# Editing a helical minibinder for an MmcQ/YjbR family protein

The starting design is a 77-residue minibinder that lays two helices against its target, an MmcQ/YjbR family DNA-binding protein from Microbacteriaceae.

Target sequence: MAVLDDVRALGAELERSYHAYVRGRLKFRVGQMVYVAFSLDEAVMGFAFPKEERAALVAGNPRKFQMPSESELRFNWVHADLAVLKPSEARELVVDAWRMVVPAKLARAYDLAHPTGPH

Starting design: MSERYYERRYRRLLEAAENAGDENLAFVFIQMVRVYRKIKPNPELEELAERAERGEASNEEIRRVVREAVEEAERSQ

A model of the two together, with the target as the first chain:
Amino acid sequence: MAVLDDVRALGAELERSYHAYVRGRLKFRVGQMVYVAFSLDEAVMGFAFPKEERAALVAGNPRKFQMPSESELRFNWVHADLAVLKPSEARELVVDAWRMVVPAKLARAYDLAHPTGPH
Amino acid sequence: MSERYYERRYRRLLEAAENAGDENLAFVFIQMVRVYRKIKPNPELEELAERAERGEASNEEIRRVVREAVEEAERSQ
Repeated sequence: MAVLDDVRALGAELERSYHAYVRGRLKFRVGQMVYVAFSLDEAVMGFAFPKEERAALVAGNPRKFQMPSESELRFNWVHADLAVLKPSEARELVVDAWRMVVPAKLARAYDLAHPTGPH
Repeated sequence: MSERYYERRYRRLLEAAENAGDENLAFVFIQMVRVYRKIKPNPELEELAERAERGEASNEEIRRVVREAVEEAERSQ
């Protein structure tokens, strides 16, 4: 399943969001803020996530989620293994990461345009 | 809007608690309850989480409460 291709489009379509490449690694940015970054081999997605709860996320599903590197620990950041993520889950994580880096009114506008539909 | 965001975070931690091994269960459960408080108060969950913080909650008790929470979440879909 090409989970990366699904979220790549999302990273360019979310408002104020754009692709950037740093040494061949794809990143999604809003302004100066990186909210998603991929490893060079595209096996790992780093994404903005509340640092106060990431250890619990990892402890509950360590095959899917991993703690970030030591240099990343001070940031609201966590890693996911793209091979384990479902496409819908990856999209949800990307949108939630984007919500962390845009003004609240923009995140609200997105939510109103995309009602929750877990069915 | 912020309720929907916290509900997604809660759902992820509920799944994490459902899958957690015995050595991590109390820790994951405590974090799950902290996120749930952002949605609404639940004195029963909060009391159990406080006991878990003190090492006074068994894994059996926590797993029962987590299973009940999973079943409730499934009925709400």

All structures here are computed, and each outcome reflects a model's assessment of the interface rather than a measurement.

The binder's first helix presents a row of arginines to the target's acidic Glu53, Glu92 and Asp96. Its second helix rests on the target's Ala55, Ala56 and Ala59.

1. What happens with A16D, where the binder's Ala16, on the first helix, sits against the target's Gly60? Prediction: The variant scores far below the parent sequence, and the model cannot place it with confidence. Close packing against glycine probably leaves little room for a larger side chain or for the water a charge needs.

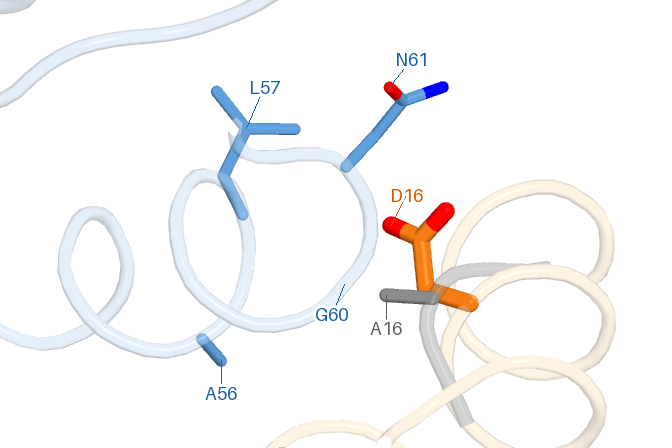
A16D near the target's Ala56, Leu57, Gly60 and Asn61, with the old side chain gray, the new one orange and target residues blue. These views use one predicted model apiece and draw its polar contacts as dashes; the description keeps to bonds found in a majority of the models.

2. How does F27E fare, replacing a second-helix ring that covers the target's Ala55 and Ala56? Prediction: The edit is expected to weaken binding. Glutamate only grazes Ala55, and the binder's Leu13 loses its contact with Ala56. A carboxylate is likely a poor cover for these alanine methyl groups.

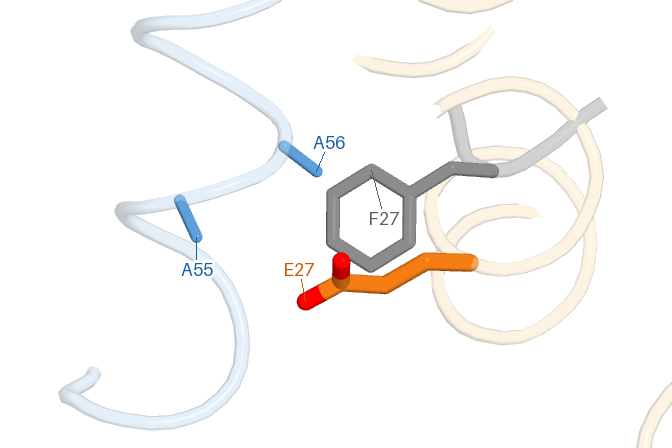
F27E beside the target's Ala55 and Ala56.

3. What does R11Y do, given that the binder's Arg11, on the first helix, forms a salt bridge with the target's Glu92? Prediction: This variant scores below the parent sequence. Tyrosine finds no lasting contact, so the missing charge pair is the likely cost.

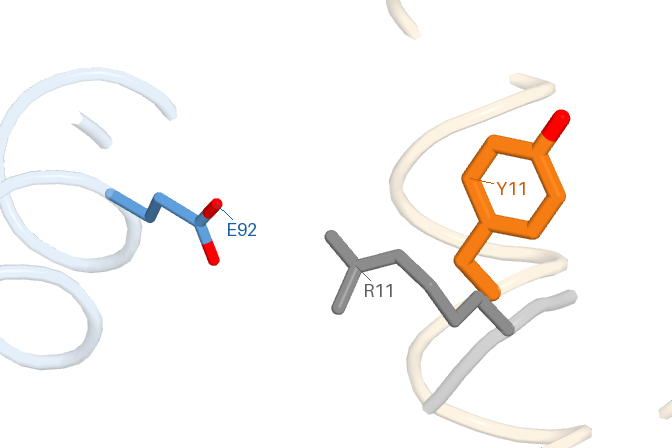
R11Y and the target's Glu92.

4. What about Y5L, early in the first helix, where the binder's Tyr5 leans on the target's Asp96? Prediction: Modelled binding diminishes. Leucine makes no consistent contact with the target, perhaps because it lacks the reach and broad face of the ring.

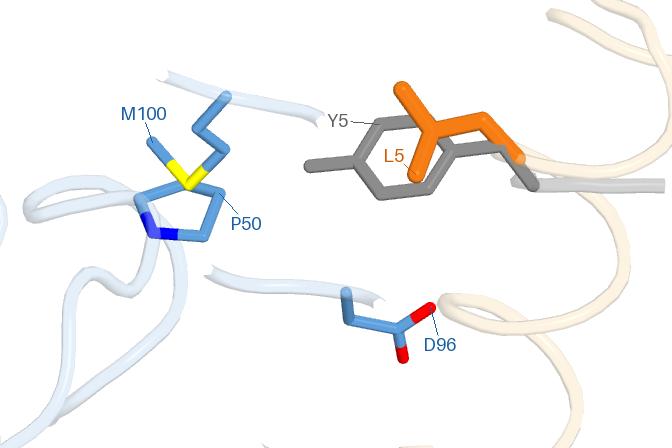
Y5L with the target's Pro50, Asp96 and Met100.

5. The binder's Arg8 lies against the target's Glu92 and pairs with its Asp96, close to its Arg99. What follows from R8K? Prediction: The variant is expected to bind worse. Lysine keeps the Asp96 salt bridge but gives up the packing against Glu92. This suggests that arginine's length and flat guanidinium group matter alongside its charge.

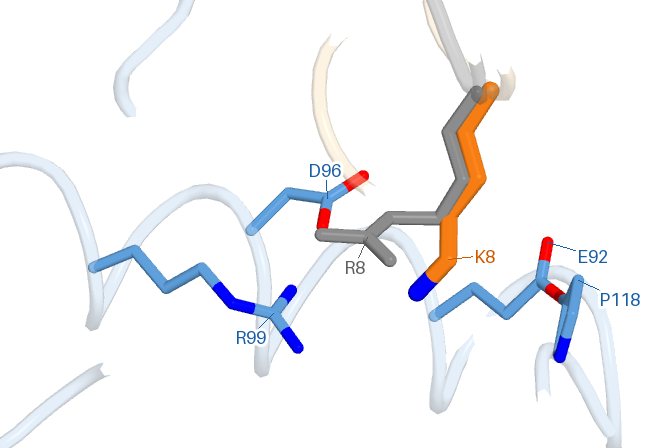
R8K among the target's Glu92, Asp96, Arg99 and Pro118.

6. Does Q77S matter at the binder's last residue, which only brushes the target's His119? Prediction: The edit is computed to be harmless, with no clear gain, and is not kept. Serine has no regular partner, and this end of the chain seems to contribute little.

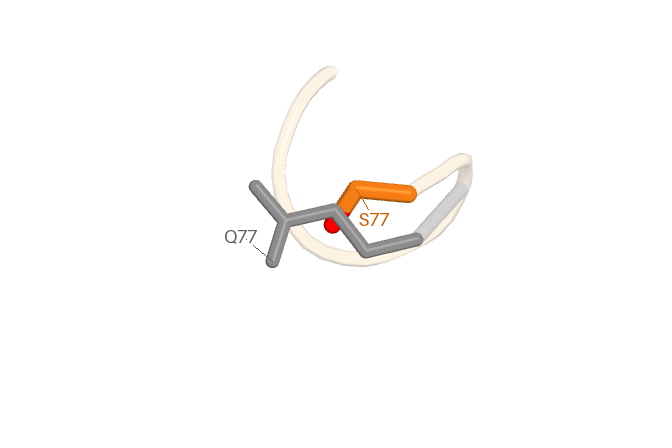
Q77S, with no target residue close enough to draw.

7. What comes of E15N, which removes a first-helix charge in marginal contact with the target's Lys64? Prediction: The variant scores about level with the parent sequence, which stays in place. Asparagine skims the target's Asn61, apparently trading one faint contact for another.

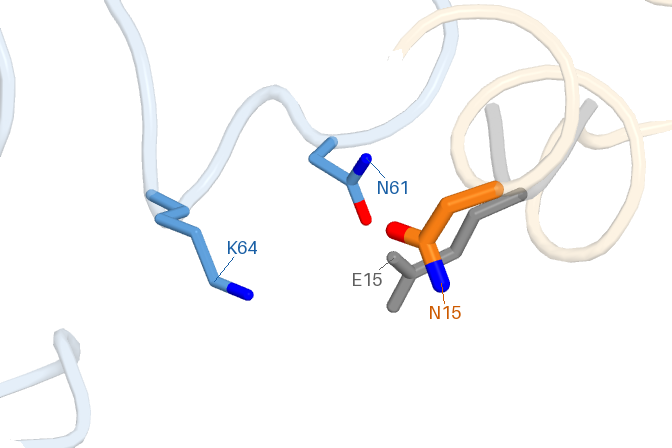
E15N near the target's Asn61 and Lys64.

8. How does A16Y play out, putting a ring where the binder's alanine meets the target's Gly60? Prediction: It is expected to be very harmful to binding, and no reliable arrangement of the complex emerges. Since aspartate and tyrosine both fare so poorly, limited space is a plausible shared cause.

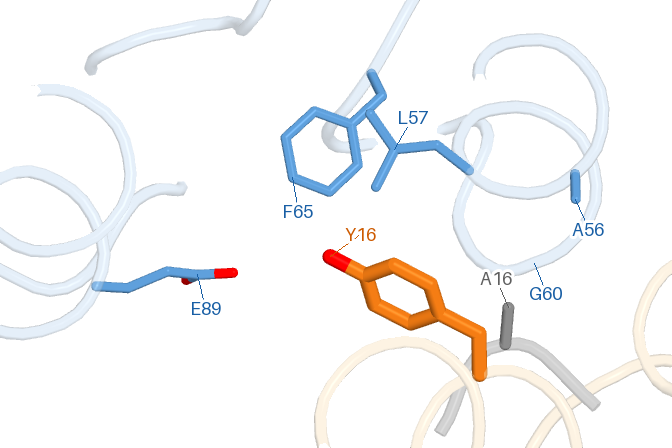
A16Y with the target's Ala56, Leu57, Gly60, Phe65 and Glu89.

9. What if R8E reverses the charge of the binder arginine that touches the target's Glu92 and Asp96? Prediction: The variant scores far below the parent sequence. Its position on the target is uncertain. Repulsion from the two acids probably outweighs any attraction to the target's Arg99, which would explain why lysine costs less here.

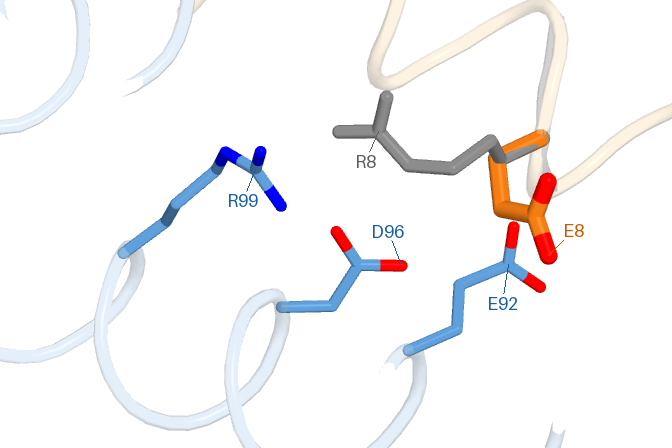
R8E laid onto the earlier design's pose, beside the target's Glu92, Asp96 and Arg99.

10. The binder's Met1 lightly touches the target's Ala104, Ala107, Arg108 and Asp111. What does M1E change? Prediction: Computed binding stays about the same, and the edit is left behind. Glutamate makes only glancing contact with Arg108 and Asp111, suggesting a loosely held terminus.

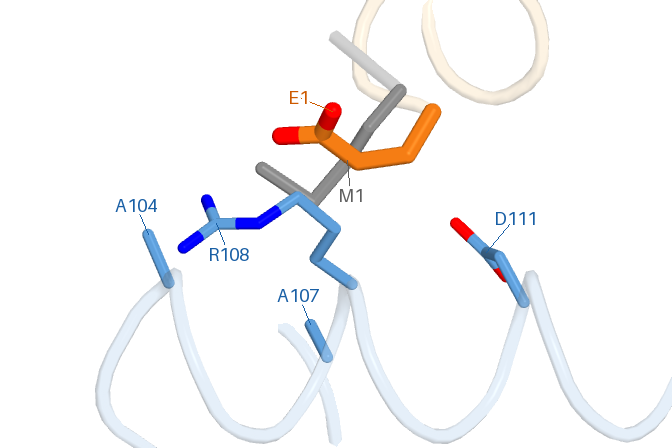
M1E near the target's Ala104, Ala107, Arg108 and Asp111.

11. What is the effect of F27Y, adding a hydroxyl to the binder's ring over the target's Ala55 and Ala56? Prediction: The variant is modelled to bind worse. Tyrosine still covers both alanines, so the contacts do not explain the drop. As with glutamate, added polarity may be unwelcome here.

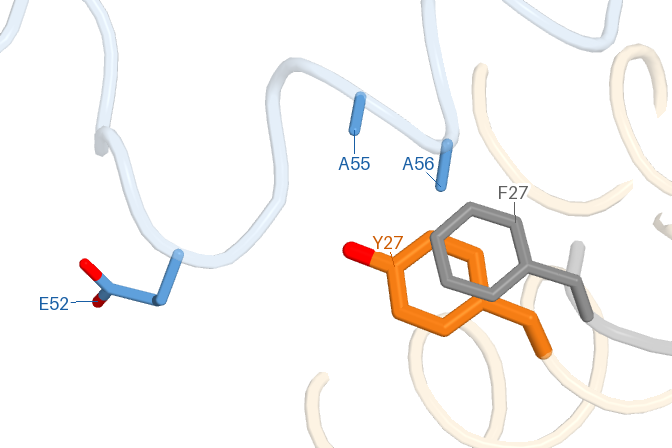
F27Y beside the target's Glu52, Ala55 and Ala56.

12. Where does R11E lead, swapping an acid for the binder arginine paired with the target's Glu92? Prediction: It is expected to diminish binding. Glutamate, like tyrosine before it, holds no steady contact, again pointing to the value of a positive charge near Glu92.

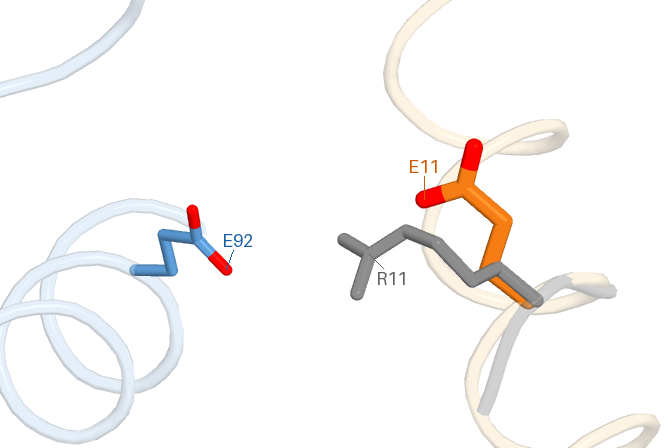
R11E and the target's Glu92.

13. What does E23K do at a second-helix position with no regular target contact? Prediction: The variant scores above the parent sequence and takes its place. Lysine also has no regular partner, and the binder's Arg12 loses its salt bridge to the target's Glu92, so the contacts offer no explanation. Longer-range attraction to the acidic target surface is one possibility.

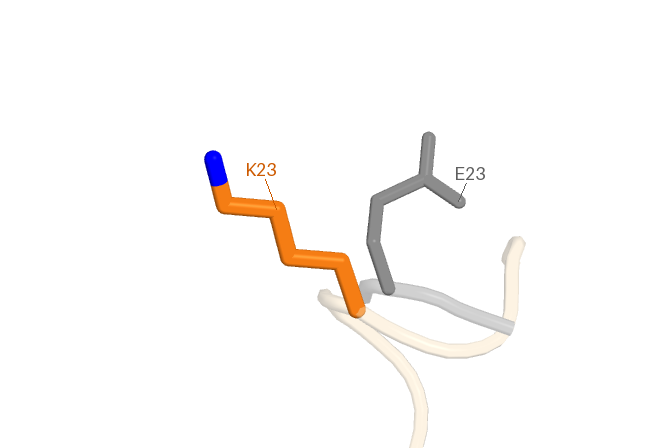
E23K, with no target residue near enough to show.

14. In the new parent sequence, the binder's Arg12 rests on the target's Leu93 and pairs with its Asp96. How does R12E fare? Prediction: The edit is computed to weaken binding. The binder sits differently, with its Glu12 hydrogen bonding to the target's Asn61. Placing an acid opposite Asp96 may drive that shift.

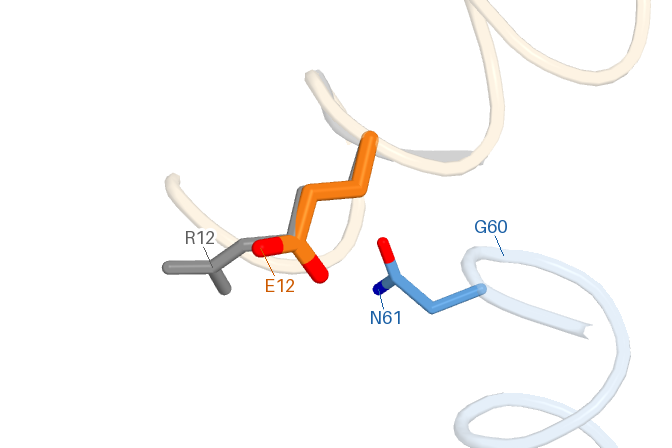
R12E near the target's Gly60 and Asn61, with the old binder laid onto the new pose.

15. What happens with Q31T, where the binder's Gln31, on the second helix, contacts the target's Ala56? Prediction: The edit is expected to strengthen binding, and it joins E23K in the parent sequence. Threonine keeps Ala56 and also nestles against the target's Glu53. Its compact, branched shape may fit this closely packed spot more neatly.

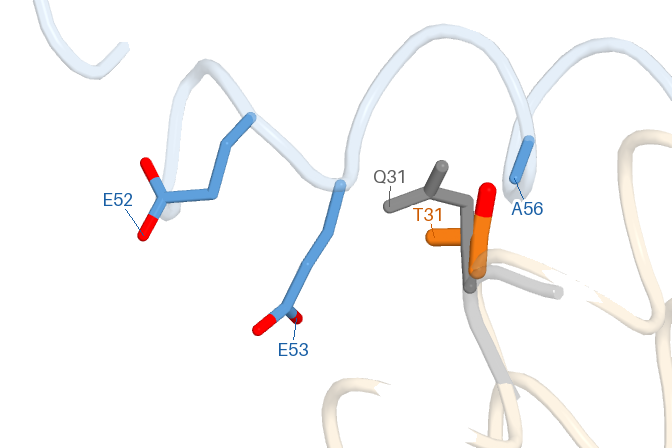
Q31T with the target's Glu52, Glu53 and Ala56.

16. What about R9L, which replaces a first-helix arginine salt-bridged to the target's Glu53? Prediction: It boosts modelled binding and is carried forward. Leucine gives up the bridge and meets the target's Phe49. The binder's Tyr5 now reaches the target's Pro50 and Met100, and the binder's Arg8 gains a salt bridge to the target's Glu92, although binder Ala16 loses touch with target Gly60. Nonpolar packing and a reseated helix probably more than repay the lost charge pair.

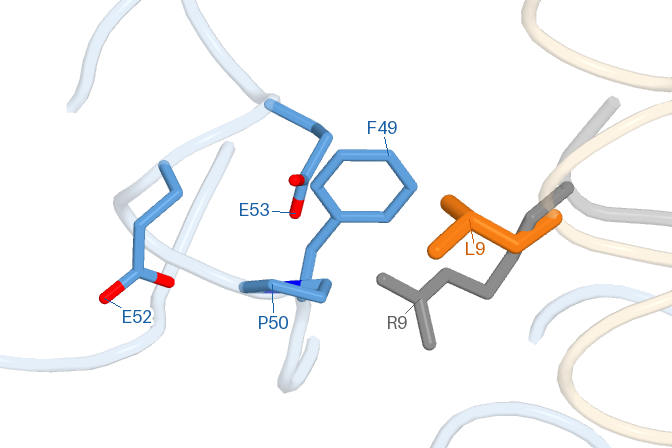
R9L among the target's Phe49, Pro50, Glu52 and Glu53.

17. Does N24L make a difference where the binder's Asn24, on the second helix, lies against the target's Ala59? Prediction: The variant scores about the same as the parent sequence and is not adopted. Leucine touches the same alanine, so a more hydrophobic side chain seems to add little here.

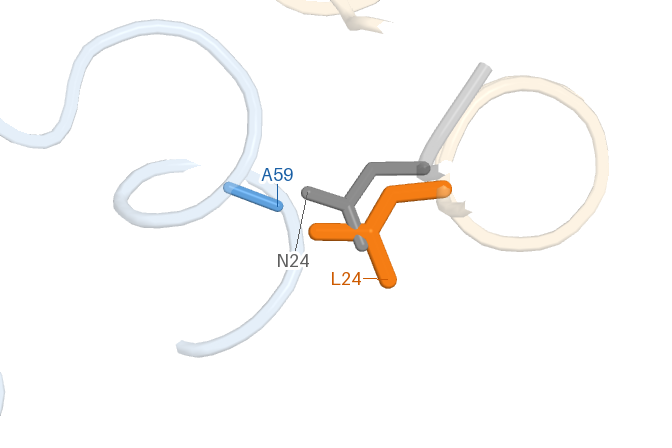
N24L beside the target's Ala59.

The best design overall carries E23K, Q31T and R9L. It is predicted to bind far better than the starting design, with a confidently modelled interface.

Final design: MSERYYERLYRRLLEAAENAGDKNLAFVFITMVRVYRKIKPNPELEELAERAERGEASNEEIRRVVREAVEEAERSQ

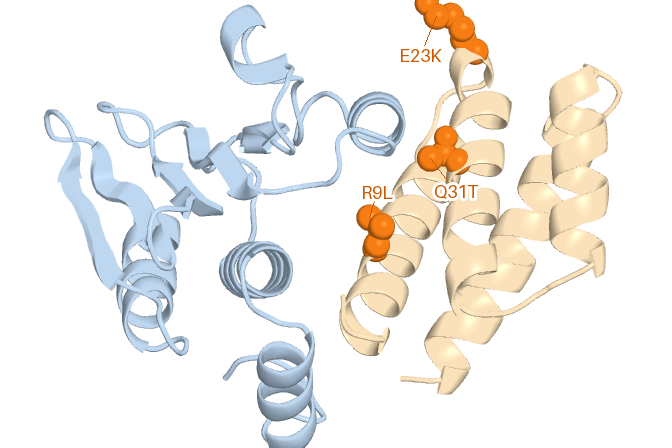
The final complex, with the target pale blue, the binder pale orange and the side chains changed by R9L, E23K and Q31T as orange spheres.

What does this target want from a binder? The predictions favor positive side chains facing its Glu92 and Asp96. The binder's Arg8 and Arg12 supply the salt bridges there in the final model, and even lysine falls short at position 8. Binder Arg11 also outperforms both replacements, although its starting bridge is absent from the final interface. Toward the target's Phe49, Pro50 and Met100, the preference turns to packing, with tyrosine at binder position 5 and leucine at 9.

On the binder's second helix, the predictions favor phenylalanine at 27 over the target's Ala55 and Ala56, compact threonine at 31, and lysine rather than glutamate at 23, outside the direct contacts. They argue against acids at binder positions 8, 11 and 12, added polarity at 27, and replacing the small Ala16 with something charged or bulky. The edits at binder positions 1, 15, 24 and 77 make little predicted difference.